The starting design is a nanobody directed at a largely helical site on an HPt domain-containing protein from Aliidiomarina.

Target sequence: MQGKDAQLDTELLQQYVEILGKEGIAASFITFESMCPQYLQELHGLMGLENETAIRQCAHKMKGSCRSLGFIRLGQSMEVIEKEQWTMAQLEARVSAWGPMMHEDIAAAKAWLANQT

Starting nanobody: QVQLQESGGGLVQAGDSLRLSCAASGRGFKFIFWGWFRQAPGKEREFVAGIRVTSGGPHYADFVKGRFTISRDNVKNTVYLQMNSLKPEDTAVYYCAAMVLNTGDPFFGLRLYWGQGTQVTVSS

Computed backbone of the complex, before any changes:
Amino acid sequence: MQGKDAQLDTELLQQYVEILGKEGIAASFITFESMCPQYLQELHGLMGLENETAIRQCAHKMKGSCRSLGFIRLGQSMEVIEKEQWTMAQLEARVSAWGPMMHEDIAAAKAWLANQT
Amino acid sequence: QVQLQESGGGLVQAGDSLRLSCAASGRGFKFIFWGWFRQAPGKEREFVAGIRVTSGGPHYADFVKGRFTISRDNVKNTVYLQMNSLKPEDTAVYYCAAMVLNTGDPFFGLRLYWGQGTQVTVSS
């Protein structure tokens, strides 16, 4: 069973493998990874402006992108920014941690995919 | 939002043919997969056939290879499943499915859409 703190939604990813094939899913992971710098750049710009409403809306969009590929904890981290109370220091810490976590979770997804038949 | 409408199901005899259709409507979509699944009573939904855009061609489940043919009409925005030499084991609800890459937003968005299904019944 996939929990909300899990790294990957492997049930969703198994369905995607059946639909797209392993190569199609691998291409989706690569595309998502290539877009993440743009997501972080937009979020950092909004943080520099201290525009809380826009920060929350950006986090909302990032959450949806993460969940569409089964990145559970990456999406959950963005949900915290979207829906919870935080200080700018807490926000900065969370965003700084997200990039390395994103690389870790994409690597885990690729490793998971390599083990599918 | 994408909407999928299946048609063409029905009751036929073993050995008969049927052609299923799935028309797509909606805005702001780019298909990366379009195809068919089926679900028989008491069984899990299973892949039948589909067109994967990135690999350029149709893919078929092992159990239907040689009997079913999938095709696409880009003018009518419709995908077809030609089912020949039908067997009682092919009896199921057949679902059109499409996987869509979100367009018009810079954020990555992958969405899976399902039709409501069309019943195919093959009597012995």

Residues are numbered sequentially along each chain, not by an antibody scheme. All structures and changes in binding are computed predictions rather than measurements.

The binder covers two patches. In the first, its Ile32, Phe33, Phe37, Met99, Leu110 and Leu112 gather around the target's Tyr16, Ile19 and Leu20. Binder Arg52 hydrogen-bonds to the backbone of target Glu18 and Ile19, and binder Phe47 also contacts Glu18. In the second, CDR3 lays Phe107 against target Tyr39, Lys61 and Met62, and Phe108 against target Thr31, Phe32, Met35 and Leu69.

## Design 1: Phe108Pro and Leu112Val

These CDR3 mutations have a strongly negative predicted effect. Phe108 supplies both ring packing and backbone hydrogen bonds to target Tyr39 and Ser65, while Leu112 covers target Gln15 and Ile19. The variant cannot be placed reliably. Proline removes the ring and the backbone NH, and valine shortens the reach, so either could be responsible.

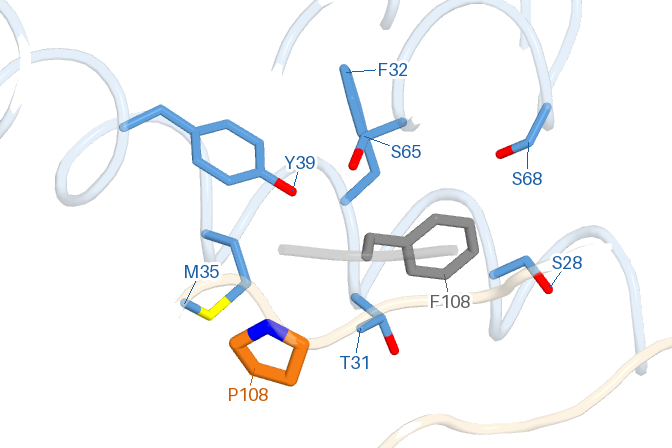
Phe108Pro, with the old side chain gray, the new one orange, and target residues including Phe32, Met35 and Tyr39 blue. These views use one predicted model apiece and draw its polar contacts as dashes; the text counts only contacts that most of the models share.

## Design 2: Leu101Glu and Asp105Thr

With this CDR3 pair, the nanobody is predicted to bind more tightly and becomes the running best. Leu101 has no lasting partner, whereas Glu101 hydrogen-bonds to target Ser28. Thr105 gives up a marginal contact with target Lys61, and binder Thr103 now meets target Thr31. The added contacts may explain the gain, though neither mutation is tested alone.

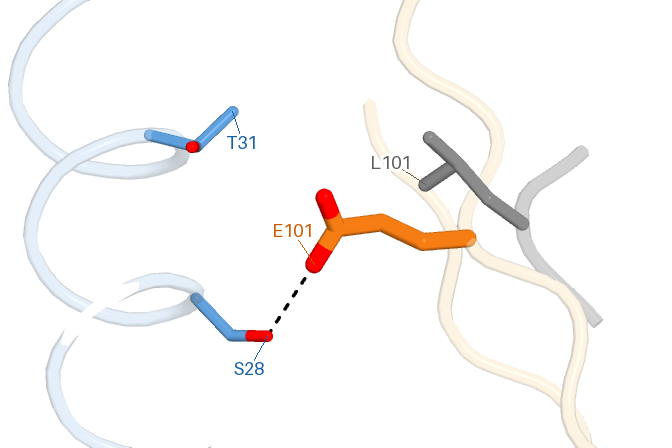
Leu101Glu beside target Ser28 and Thr31.

## Design 3: Ile32Leu and Met99Leu

Placing leucine at these CDR1 and CDR3 positions is superior by the score, and both mutations are carried forward. Residue 32 still touches target Leu20, and residue 99 target Tyr16, Ile19 and Leu20. The recently gained contacts of binder Glu101 and Thr103 disappear, so a better hydrophobic fit is a likelier explanation than new partners.

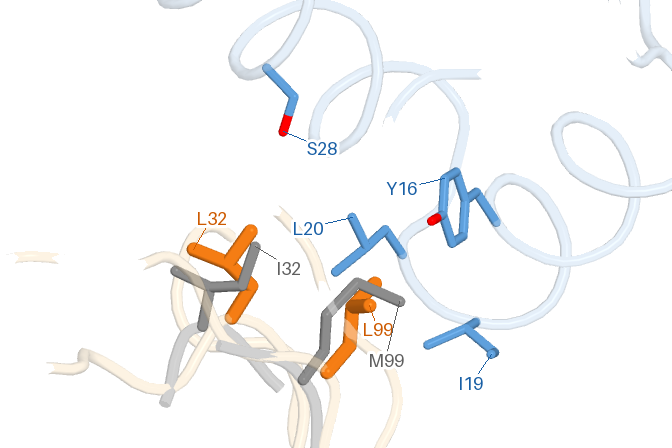
Met99Leu and Ile32Leu near target Tyr16, Ile19 and Leu20.

## Design 4: Phe31Leu and Thr103Leu

The predicted effect of these CDR1 and CDR3 mutations is neutral, so design 3 remains the running best. Neither position engages the target consistently, before or after. Binder Pro106 picks up target Lys61 without evident benefit.

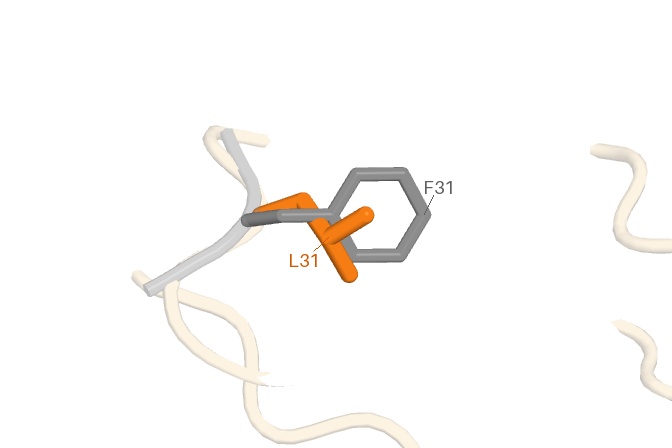
Phe31Leu, with no target residue close enough to draw.

## Design 5: Pro58Thr and Gly109Val

This pair is about level with the running best and is not kept. Position 58 in CDR2 stays off the target. In CDR3, Val109 rests against target Ser65 where glycine only grazes target Ser68, but the extra packing brings no net gain here.

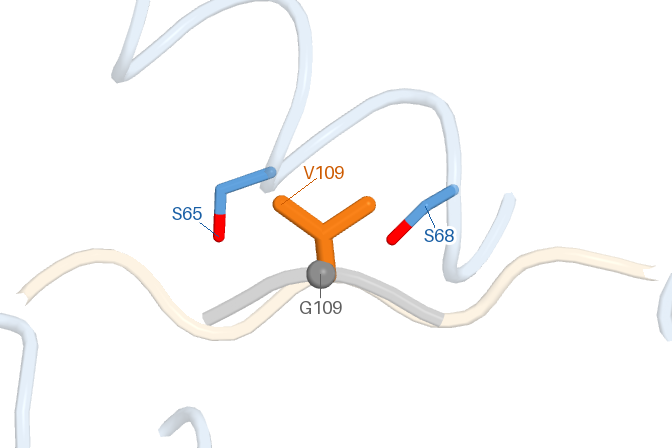
Gly109Val beside target Ser65 and Ser68.

## Design 6: Arg52Trp and Phe107Trp

Two tryptophans, in CDR2 and CDR3, give a design far inferior by the score. No dependable binding geometry emerges. Tryptophan probably cannot reproduce arginine's hydrogen bonds to the target backbone, and at 107 its larger ring may crowd target Tyr39, Lys61 and Met62.

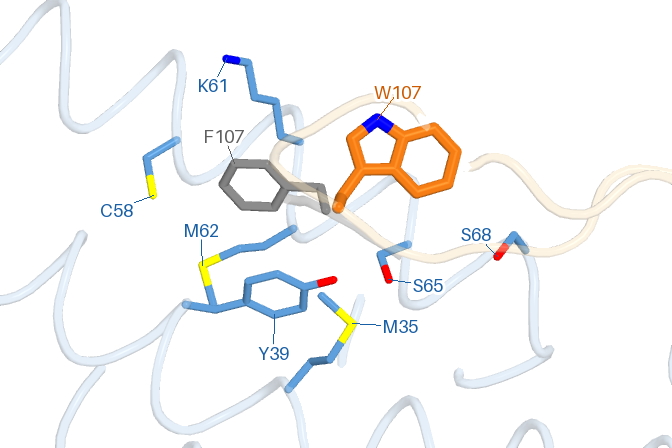
Phe107Trp among target Tyr39, Lys61 and Met62.

## Design 7: Arg52Val and Phe108Leu

With these smaller side chains, the nanobody is predicted to bind much more weakly. Its position on the target becomes uncertain. Valine has no side-chain donor for the backbone of target Glu18 and Ile19. Leucine may underfill the site of Phe108, which in the running best also reaches target Ser28.

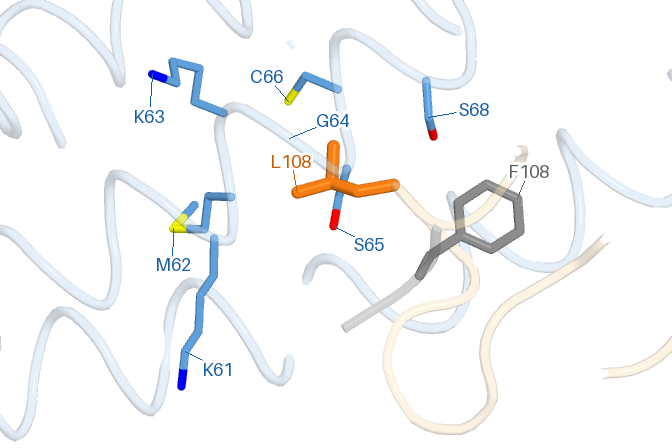
Phe108Leu laid onto the earlier design's pose, near target Met62, Ser65 and Ser68.

## Design 8: Arg52Pro and Phe108Tyr

The predicted effect of this pair is strongly negative, and no trustworthy complex is modelled. Proline cannot donate arginine's hydrogen bonds, and tyrosine brings a hydroxyl to the nonpolar surface of target Phe32, Met35 and Leu69. Since both change together, we cannot tell whether tyrosine alone would be tolerated.

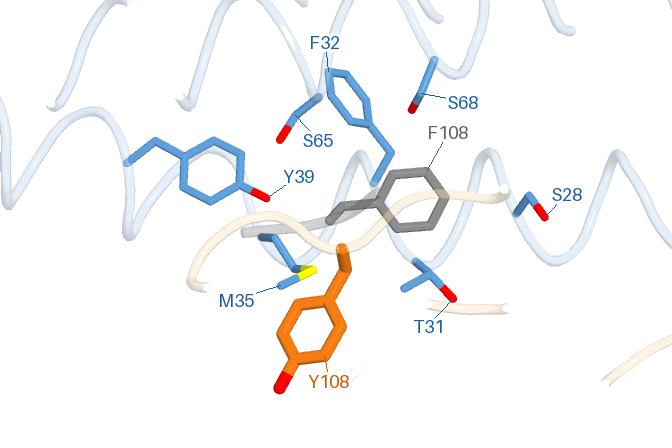
Phe108Tyr laid onto the earlier design's pose, near target Phe32, Met35 and Tyr39.

## Design 9: Leu99Met and Phe107Arg

This CDR3 combination is inferior by the score. Met99 keeps the partners of Leu99, while Arg107 retains target Tyr39 and Lys61 but loses Met62. Giving up hydrophobic contact and setting a positive charge beside lysine may both cost something, as may the return to methionine. New contacts from binder Thr54 and Glu101 do not compensate.

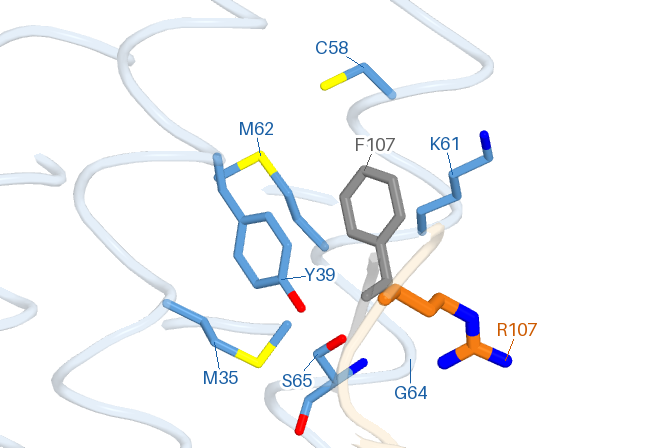
Phe107Arg among target Tyr39, Lys61 and Met62.

## Design 10: Gly28Asp and Gly109Val

Here the predicted effect is positive, and both mutations enter the running best. Val109 again meets target Ser65, while binder position 28 in CDR1 has no stable contact in either form. The same valine gives no gain alongside Pro58Thr, so the accompanying mutation seems to matter, in a way the contacts do not explain.

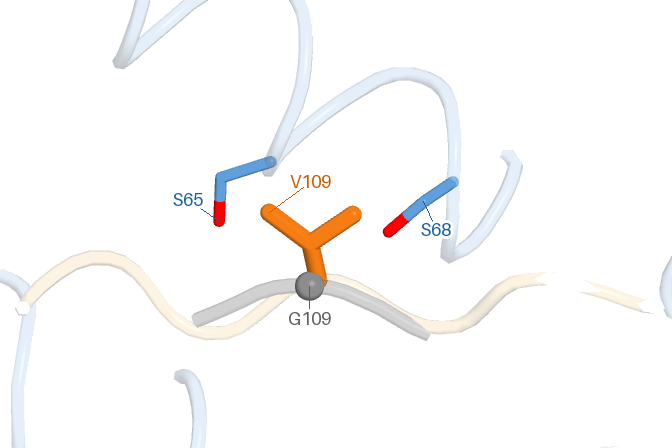
Gly109Val with target Ser65 and Ser68.

## Design 11: Trp34Met and Thr54Leu

Predicted binding is essentially unchanged by these CDR1 and CDR2 mutations, and design 10 stays the running best. Neither the old nor the new side chains hold a target contact, which fits the result.

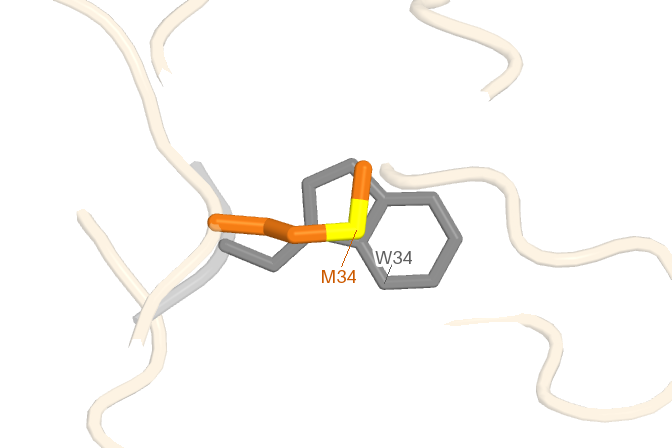
Trp34Met, with no target residue within drawing range.

## Design 12: Gly56Asp and Arg111Lys

This CDR2 and CDR3 pair is comparable by the score and is set aside. Neither position has a steady partner on the target, which probably leaves room for an added charge or an exchange of basic residues.

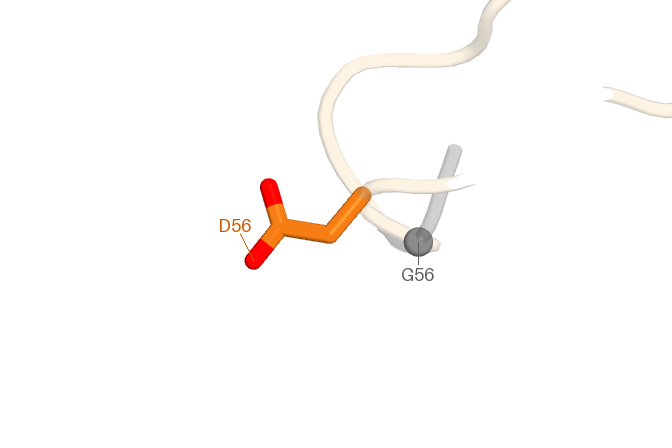
Gly56Asp, with no target residue near enough to show.

## Design 13: Leu32Lys and Leu110Ser

Making these CDR1 and CDR3 leucines polar is predicted to weaken binding greatly. Lys32 still touches target Leu20 and adds hydrogen bonds to target Gly24 and Ser28. Ser110 keeps the backbone hydrogen bond to target Ser68 seen in the running best, but loses leucine's packing against target Tyr16 and Leu69. Binder Leu99, Phe108 and Val109 also shed contacts. The new hydrogen bonds apparently cannot replace the lost packing.

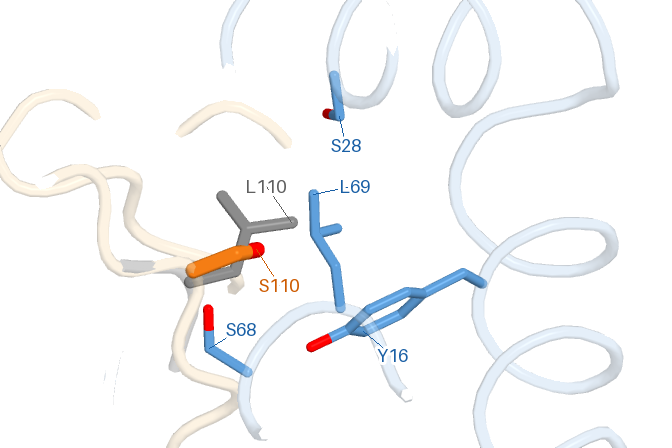
Leu110Ser near target Tyr16, Ser68 and Leu69.

## Design 14: Leu32Phe and Leu99Tyr

Enlarging both leucines to aromatics is far inferior by the score. Tyr99 keeps the same partners, but Phe32 only brushes target Leu20. Binder Phe108, Leu110 and Leu112 lose target Phe32, Leu69 and Gln15, respectively, suggesting that extra bulk unsettles both patches.

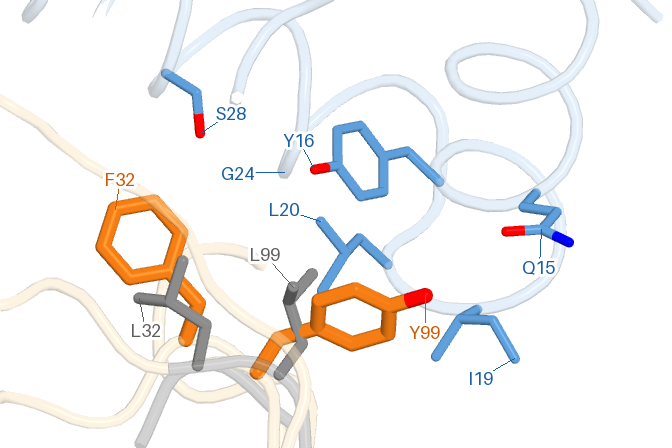
Leu99Tyr and Leu32Phe near target Tyr16, Ile19 and Leu20.

## Design 15: Leu99Phe and Phe107Tyr

This design is predicted to bind more weakly than the running best. Both positions keep their partners, and Tyr107 adds a hydrogen bond to target Glu42. Binder Leu110, however, loses target Tyr16, perhaps because the larger Phe99 competes for space there.

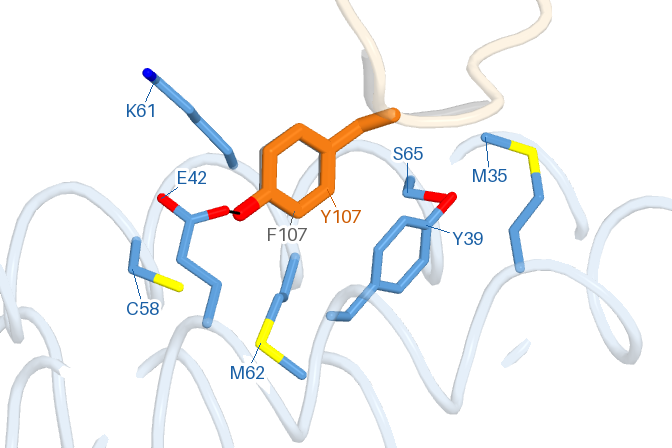
Phe107Tyr among target Tyr39, Glu42, Lys61 and Met62.

## Design 16: Leu99Tyr and Leu110Thr

A large negative effect is predicted for these CDR3 mutations. Tyr99 trades packing against target Ile19 for a hydrogen bond to target Ser28. Thr110 bonds to target Ser68 but leaves Tyr16 and Leu69, and binder Arg52 loses its bond to target Glu18. Again, polar contacts seem a poor substitute for hydrophobic ones.

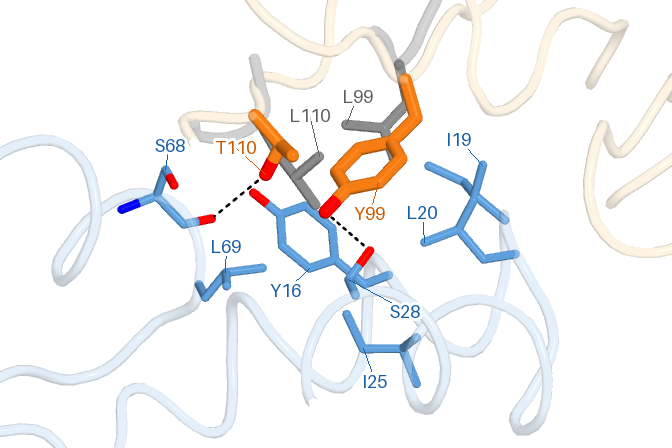
Leu99Tyr and Leu110Thr near target Tyr16, Ile19, Ser28 and Ser68.

## Design 17: Phe33Ile and Leu110Thr

By the score, this pair is far inferior. The complex is too uncertain for its contacts to be read. Removing the CDR1 ring from target Ile19 may compound the loss of Leu110's packing against target Tyr16 and Leu69.

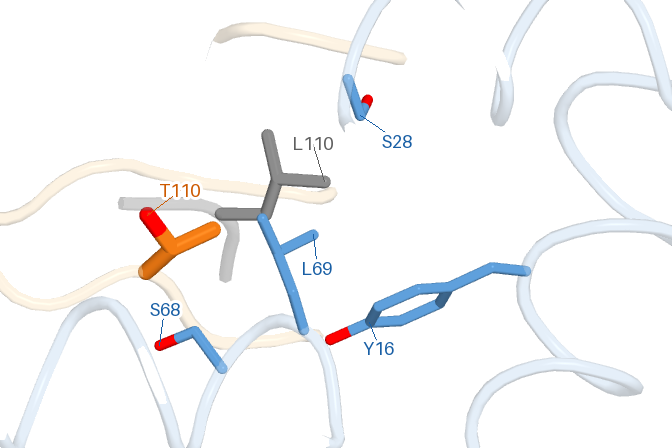
Leu110Thr near target Tyr16, Ser68 and Leu69.

## Design 18: Phe33Leu and Leu112Phe

Swapping these CDR1 and CDR3 side chains gives much weaker predicted binding, with no reliable docked arrangement. Both original residues touch target Ile19. The swap preserves overall composition, so the shape at each position probably matters beyond hydrophobicity alone.

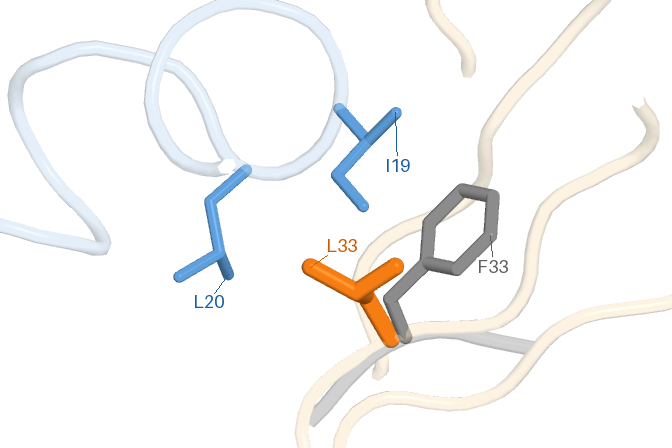
Phe33Leu beside target Ile19 and Leu20.

## The resulting design

Design 10 is the overall best, far superior to the start by the score and with a confidently predicted interface. It carries Gly28Asp, Ile32Leu, Met99Leu, Leu101Glu, Asp105Thr and Gly109Val.

Final sequence: QVQLQESGGGLVQAGDSLRLSCAASGRDFKFLFWGWFRQAPGKEREFVAGIRVTSGGPHYADFVKGRFTISRDNVKNTVYLQMNSLKPEDTAVYYCAALVENTGTPFFVLRLYWGQGTQVTVSS

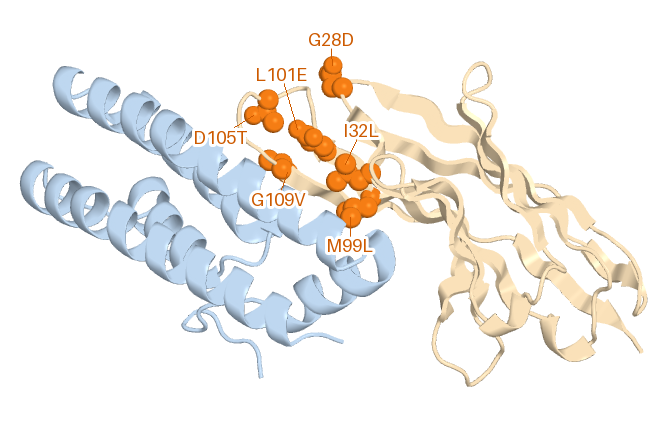
The final complex, with the target pale blue, the binder pale orange and the side chains that differ from the start as orange spheres.

The predictions favor a closely fitted hydrophobic cover for target Tyr16, Ile19 and Leu20, made of leucines at binder positions 32, 99, 110 and 112 and phenylalanines at 33 and 37, with Arg52 bonding to the target backbone. At the second patch, they favor phenylalanines at binder positions 107 and 108, accommodate Val109, and retain the backbone hydrogen bonds of residues 108 and 110.

They disfavor designs with aromatic bulk at binder position 99, a small polar residue at 110, or replacements for Phe33, Arg52, Phe107 or Phe108, although each of these lessons rests on paired mutations. On this target, an added hydrogen bond is not predicted to pay for lost hydrophobic packing.